User: The target is the ferritin-like metal-binding protein YciE from Alphaproteobacteria: MAKTISAKDVFLSGLRNAHAMEKQALAIMQPQVNRLQHYPEVSALLQRHIEETEGQLRRLDEVLEQVDASASGFKDTATALSGTLAALGHTMADDEILKNTFANHAFENFEIAAYVSLITTADLCGASSATLLLQQNLDEERRMAAALHDSIEAVTRRYVELGGSDERADI
The starting design is an 85-residue minibinder: SAIEELKAYFEESVERLRGAKDLEELMALWLSAMSEVHLNALLAGVSDDEEEGDRRRDLAIKYQGELFAVLANRAGELLKEAAAQ

Folding the sequences together gives this model.
Amino acid sequence: MAKTISAKDVFLSGLRNAHAMEKQALAIMQPQVNRLQHYPEVSALLQRHIEETEGQLRRLDEVLEQVDASASGFKDTATALSGTLAALGHTMADDEILKNTFANHAFENFEIAAYVSLITTADLCGASSATLLLQQNLDEERRMAAALHDSIEAVTRRYVELGGSDERADI
Amino acid sequence: SAIEELKAYFEESVERLRGAKDLEELMALWLSAMSEVHLNALLAGVSDDEEEGDRRRDLAIKYQGELFAVLANRAGELLKEAAAQ
């Protein structure tokens, strides 16, 4: 029996979810960037990626307008999401550079998978201009994930070095 | 109901993450649970029942945040245990 699932419906669902996902990404990164003291490379990565994420949200809004999705639906979702965002921000404000580096990398890889799925459904439903904008978001997420992965060794070394001093190692 | 079963699955997943013994197990459990988050968020958009779809999406959004928080906290515990030689 054929199901009544359409590529457009899957695409629209994924698009709304990606918008919420990027709001969560901001909530994860923003508490960290202003508190880091001994990890300027991570602080710079986070600051740049916050700006990229804000741009990604604007591109997602543009895609939503192209496919005639209601902005009011996102206002309702954003209100329901706001309590969840505060909880995420609190979790990441714990000054734990090793924890936060691991968690940041994991979240970026989740985002990569989400965008690959989203772009695939955009292609299947013929949303060609959406695919271009979404690919830009994916490319940015891939670069950030690679940068976070590559930072792990330096972060770990500095954490151990600071652990032998009076300095706070976890920020 | 399907919604209550989904909630129970996510709550069980949170508990398994809290008990993960190492980072490899933690990541595997987290990815499995997040795959269900992704699936259920997508299924919300194709549901014939709009109210059930909305509840499914709300659960997925809620547990996406909770699963990430428990990942971060448990990873921190495991990393501190390894460092405390």
Where do they meet?

Advisor: The binder's second and third helices lie against a mostly helical surface of the target. It includes a hydrophobic stretch around Phe102, Phe107 and Phe110, and a more polar region around Ser13, Asn17 and Gln24. All structures here, and all verdicts on whether a change helps, harms or preserves binding, are computed rather than measured.

User: What does F68Y do to the binder?

Advisor: Phe68 nestles among the target's Ile28, Leu88, Met92, Ala103 and Phe107. The change is predicted to be neutral, so the starting design remains the parent. Tyrosine keeps Leu88, Met92 and Phe107 and trades the others for Leu85, suggesting that either aromatic ring can serve.

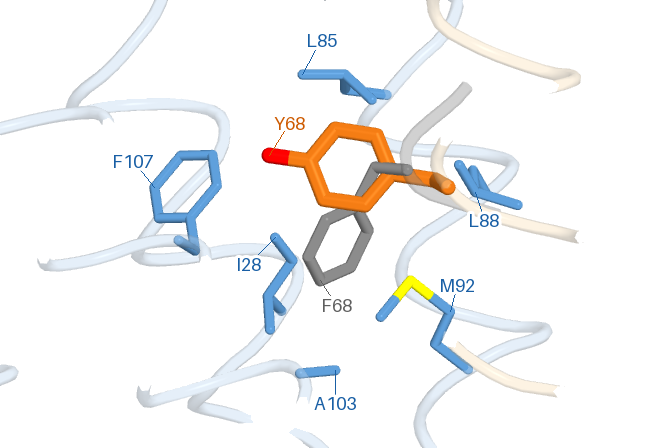
F68Y, with the old side chain gray, the new one orange, and target residues including Leu88, Met92 and Phe107 blue. These views use one predicted model apiece and draw its polar contacts as dashes; the text counts only contacts that most of the models share.

User: And W30V?

Advisor: Trp30 rests against the target's Ala106 and Phe110. With valine, predicted affinity is lower, and no reliable bound arrangement emerges. The small side chain probably cannot cover the surface that the broad indole does.

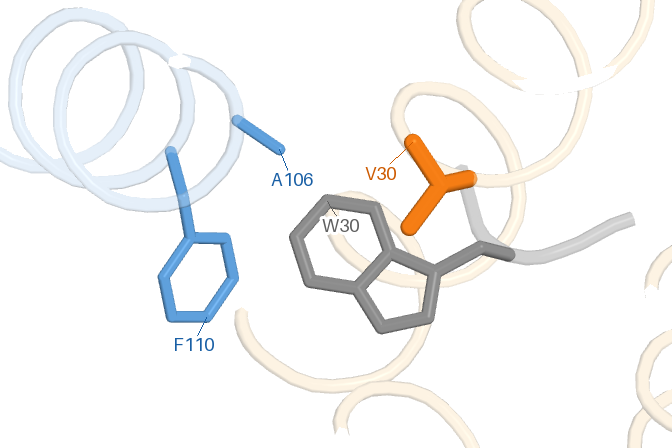
W30V beside the target's Ala106 and Phe110.

User: How about F68R?

Advisor: This again replaces the ring in the target's pocket around Leu88 and Phe107. The predicted effect is negative, and the binder's placement becomes uncertain. Unlike tyrosine, arginine brings a charge into nonpolar surroundings, which is likely costly.

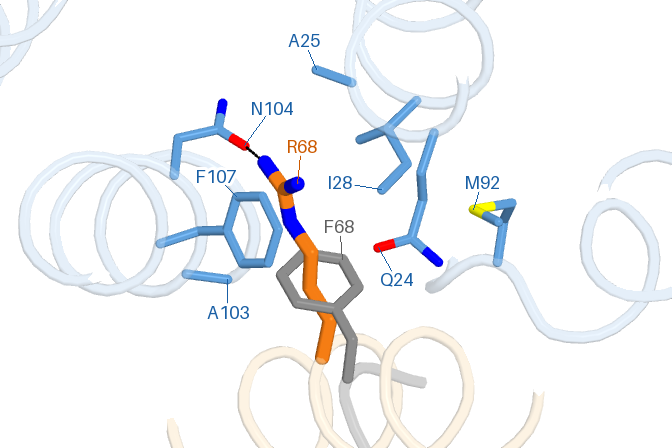
F68R with target residues including Ile28, Met92 and Phe107.

User: What happens with L26Y?

Advisor: Leu26 only grazes the target's Phe102. The modelled interaction gets weaker, with no dependable docking. Tyrosine may be too bulky here, though so light a contact offers little evidence.

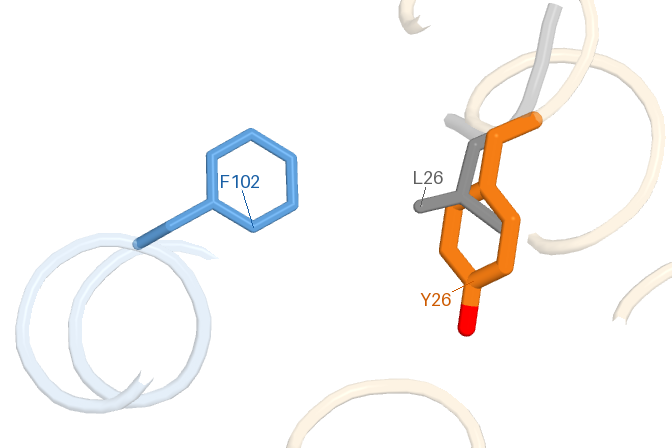
L26Y near the target's Phe102, with the variant laid onto the parent's pose.

User: And L71K?

Advisor: Leu71 leans on the target's Phe102. Lysine is predicted to be deleterious, and the complex is no longer well defined. Burying a charge beside that ring is a plausible cause.

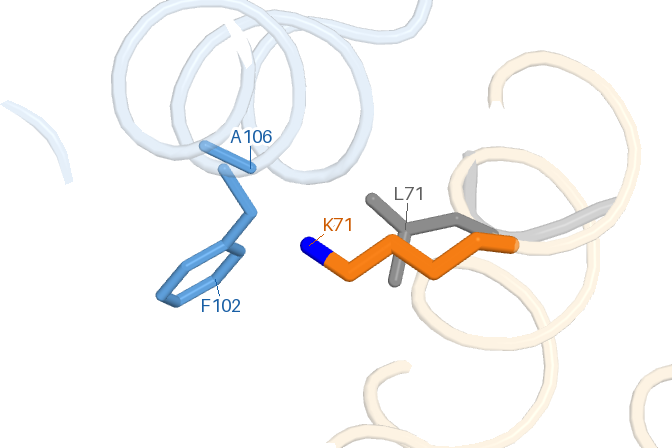
L71K with the target's Phe102 and Ala106.

User: What does K80L do?

Advisor: Lys80 forms a salt bridge with the target's Glu96. Predicted affinity drops, and the model cannot place the binder convincingly. Leucine cannot pair with a carboxylate and may suit this polar edge poorly.

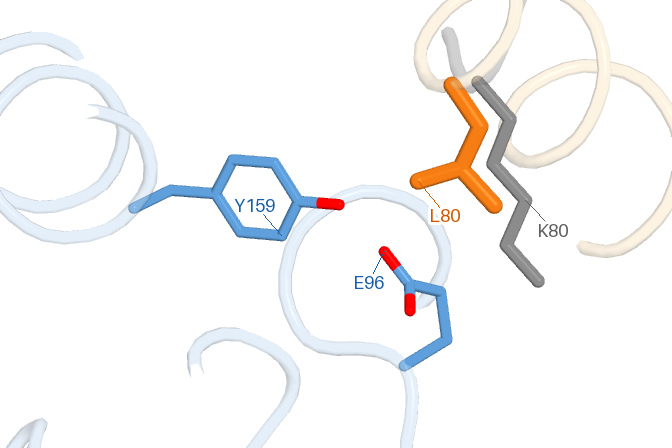
K80L with the target's Glu96 and Tyr159.

User: What about A75F?

Advisor: Ala75 sits against the target's Phe102. The change is predicted to be damaging and leaves the binding mode unresolved. A space that fits a methyl group may have no room for a ring.

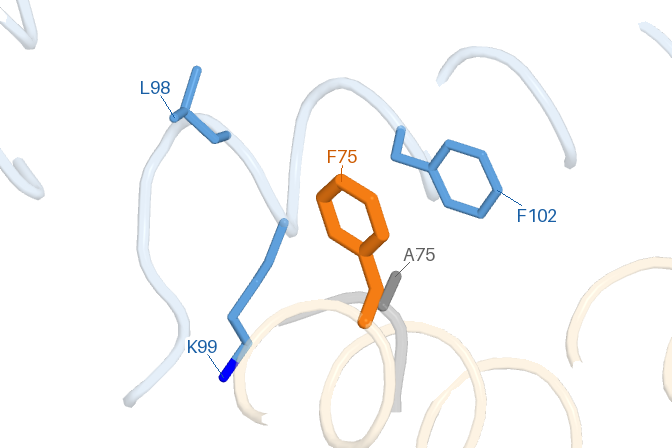
A75F with the target's Leu98, Lys99 and Phe102.

User: And L42H?

Advisor: Leu42 touches the target's Val10 and Ser13, with a backbone hydrogen bond to the latter. The modelled interaction weakens, and no trustworthy complex forms. Histidine's flat, polar ring is perhaps a poor substitute for an aliphatic side chain here.

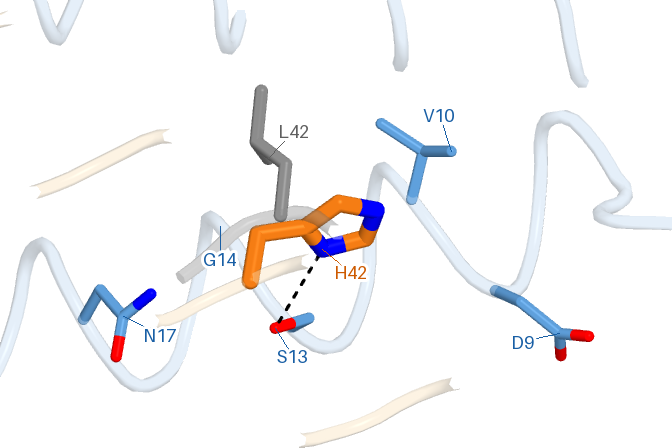
L42H with target residues including Val10, Ser13 and Asn17.

User: How does L79P fare?

Advisor: Leu79 contacts the target's Leu98. Proline is predicted to be tolerated, and the parent stays. It has no lasting target contact, while the binder's Ala75 picks up the target's Lys99. Leucine may contribute little, and proline may do limited harm so near the helix end.

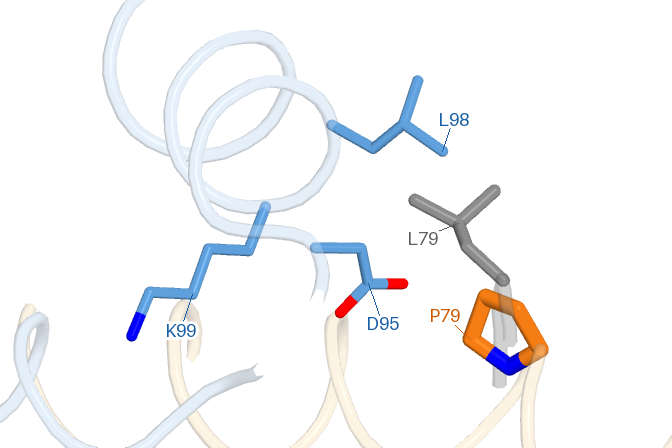
L79P with the target's Asp95, Leu98 and Lys99.

User: And L23M?

Advisor: Leu23 lies against the target's Phe102. Predicted affinity is about the same, so the change is not kept. Methionine touches the same ring and appears to be an equivalent hydrophobic partner.

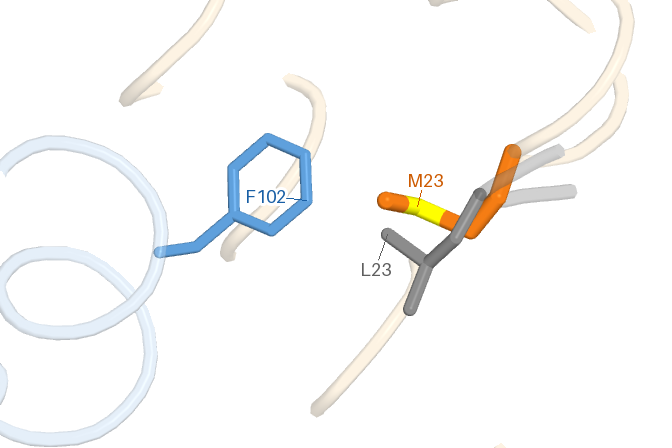
L23M beside the target's Phe102.

User: What about L79F?

Advisor: This replaces the leucine that touches the target's Leu98. Predicted affinity is much higher, and the variant becomes the parent. Phe79 reaches both Leu98 and Lys99, while the binder's Leu26 and Trp30 gain the target's Phe102 and Phe107, although some hydrogen bonds disappear. The larger ring probably covers nonpolar surface that leucine and proline leave unused.

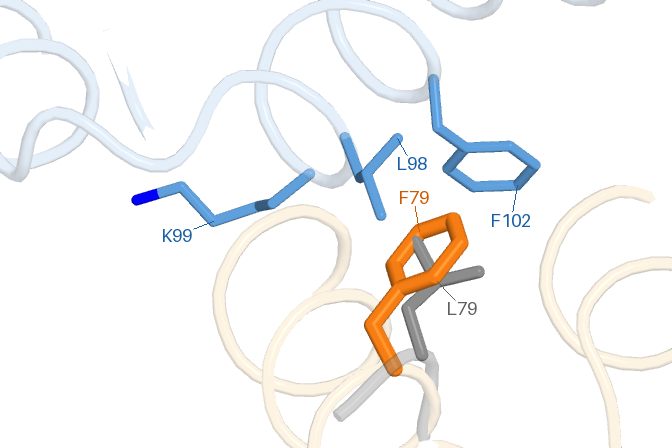
L79F with the target's Leu98, Lys99 and Phe102.

User: What does A72D do to this parent?

Advisor: Ala72 touches the target's Lys99. The predicted effect is negative. Aspartate forms a salt bridge with Lys99 and meets the target's Thr91 and Ala103, but the binder's Leu26, Trp30 and His38 each lose an aromatic partner. The bridge may not repay the cost of burying a charge and disturbing that packing.

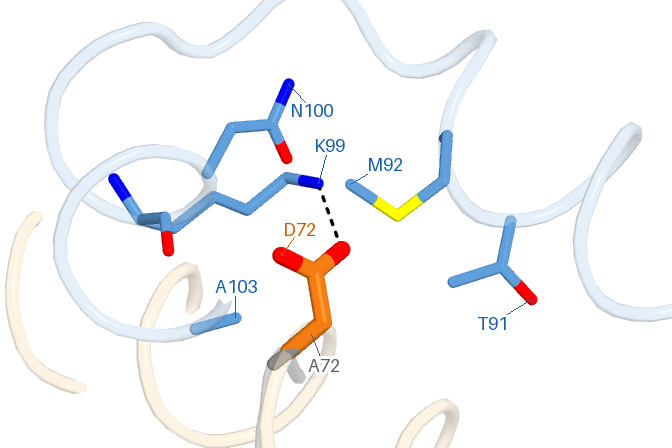
A72D with target residues including Thr91, Lys99 and Ala103.

User: And S35I?

Advisor: Ser35 has no persistent contact with the target. The modelled interaction gets much weaker, and the binder's position is left in doubt. Contacts do not explain this, though a β-branched residue might disturb the binder's own helices.

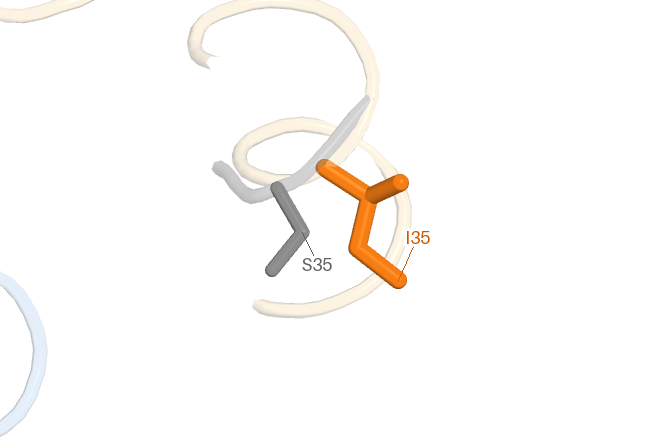
S35I, with no target residue close enough to draw.

User: How about A28S?

Advisor: Ala28 also lacks a stable target contact. Serine is predicted to be strongly deleterious. It makes no steady contact either, but the binder's Leu26, Met27 and Trp30 lose the target's Phe102, Ala106 and Phe107, respectively. The effect seems indirect, perhaps because serine supports a helix less well than alanine.

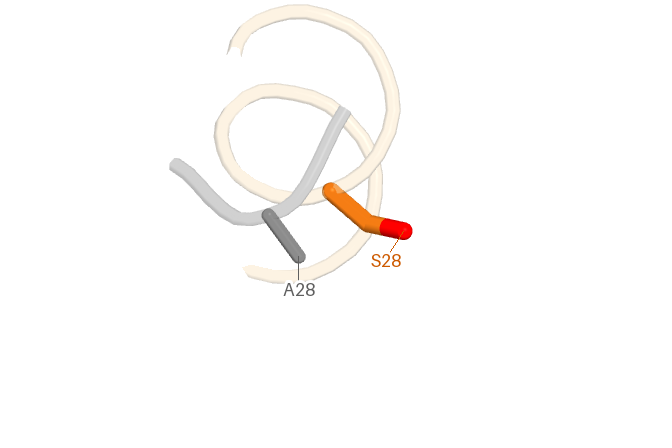
A28S, with no target residue near enough to show.

User: And A69K?

Advisor: In this parent, Ala69 just brushes the target's Thr91. Lysine is predicted to be beneficial and is carried forward alongside L79F. It too only skims Thr91, so its own contacts do not explain the gain. A shift elsewhere may contribute: the binder's Leu31 gains the target's Asn109 and Phe110, and Ile61 gains Thr84. The Lys80 salt bridge is lost, so it seems dispensable in this design.

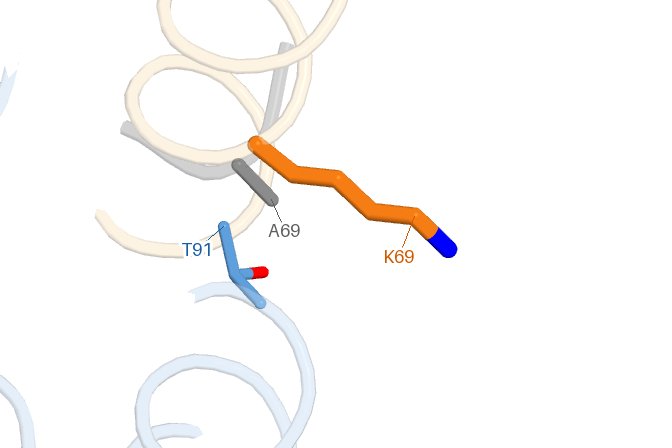
A69K beside the target's Thr91.

User: What happens with I61H?

Advisor: Ile61 now fits against the target's Ala80, Leu81 and Thr84, with a backbone hydrogen bond to Thr84. Predicted affinity is lower with histidine. It turns to the target's Asn17, Ala20 and Gln24, while the binder's Arg57 and Gln64 lose hydrogen bonds to Asn17 and Gln24. It seems to give up useful packing and compete for polar partners.

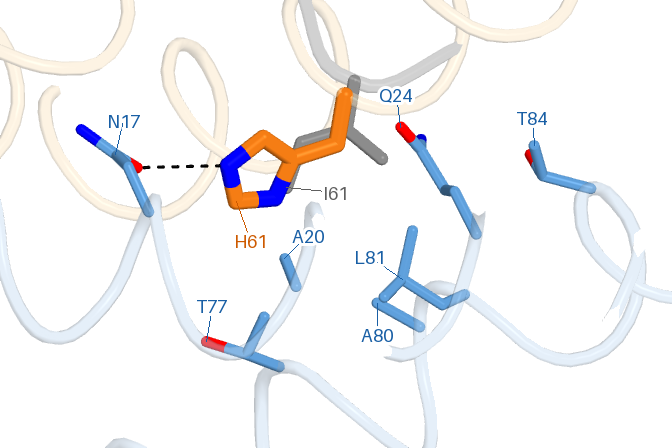
I61H with target residues including Asn17, Ala20, Leu81 and Thr84.

User: And D58E?

Advisor: Asp58 lies against the target's Ala80. The predicted effect is strongly negative. Glutamate holds no steady contact, and the binder also loses hydrogen bonds to the target's Asn17 and the packing of Ile61 against Thr84. Since the charge is unchanged, the extra length probably spoils a close fit.

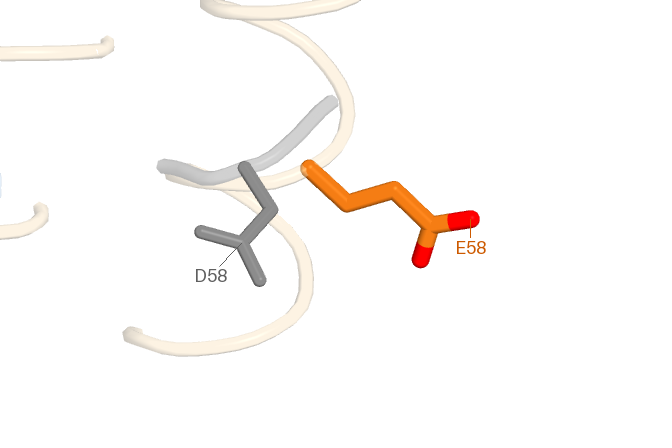
D58E, with the parent laid onto the new pose and no target residue close enough to draw.

User: What about L42I?

Advisor: Leu42 still touches the target's Val10 and Ser13 and bonds to Ser13 through the backbone. Isoleucine is predicted to be advantageous and is kept. It preserves that bond but settles against the target's Gly14 and Asn17. The binder's His38 also gains Asn17, and Asp58 hydrogen-bonds to the backbone of the target's Ala80. Given the histidine result, this spot seems to prefer an aliphatic side chain, with isoleucine's branching fitting better.

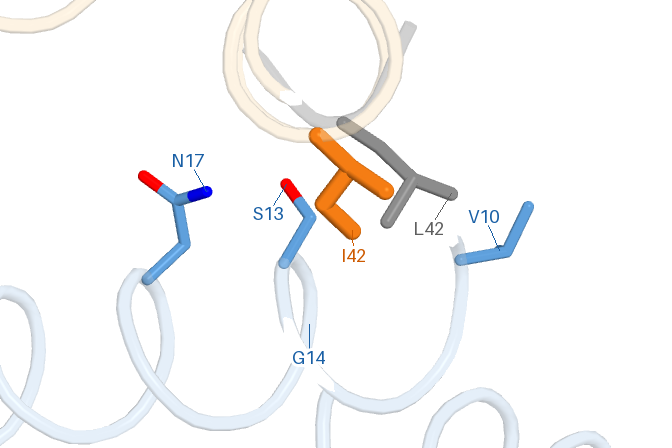
L42I with the target's Val10, Ser13, Gly14 and Asn17.

User: Which design comes out best overall?

Advisor: The one carrying L42I/A69K/L79F, whose predicted affinity is far higher than that of the start and whose interface is modelled with confidence: SAIEELKAYFEESVERLRGAKDLEELMALWLSAMSEVHLNAILAGVSDDEEEGDRRRDLAIKYQGELFKVLANRAGELFKEAAAQ

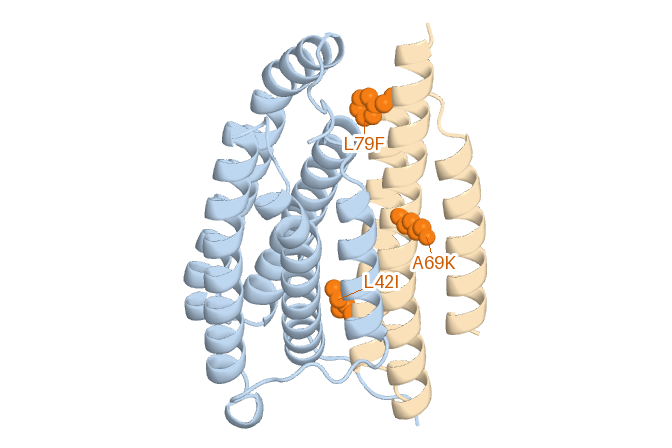
The final complex, with the target pale blue, the binder pale orange, and side chains that differ from the start as orange spheres.

User: So what does this target want from a binder?

Advisor: The predictions favor broad hydrophobic coverage. On the binder, that means a large aromatic at 30 against the target's Phe107 and Phe110, phenylalanine or tyrosine at 68 in the pocket by Leu88 and Met92, and phenylalanine at 79 over Leu98 and Lys99. Around the target's Phe102, they favor leucine or methionine at binder position 23, leucine at 26 and 71, and a small alanine at 75.

Toward the more polar end, they prefer isoleucine at 42 and 61, and the short Asp58, which hydrogen-bonds to the target's Thr79 and Ala80. Lysine at 69 is favored for less clear reasons.

They argue against charges at binder positions 68, 71 and 72, extra bulk at 26 and 75, histidine at 42 and 61, and leucine at 80. They also favor keeping the binder's Ala28 and Ser35, which appear to matter without any steady contact with the target.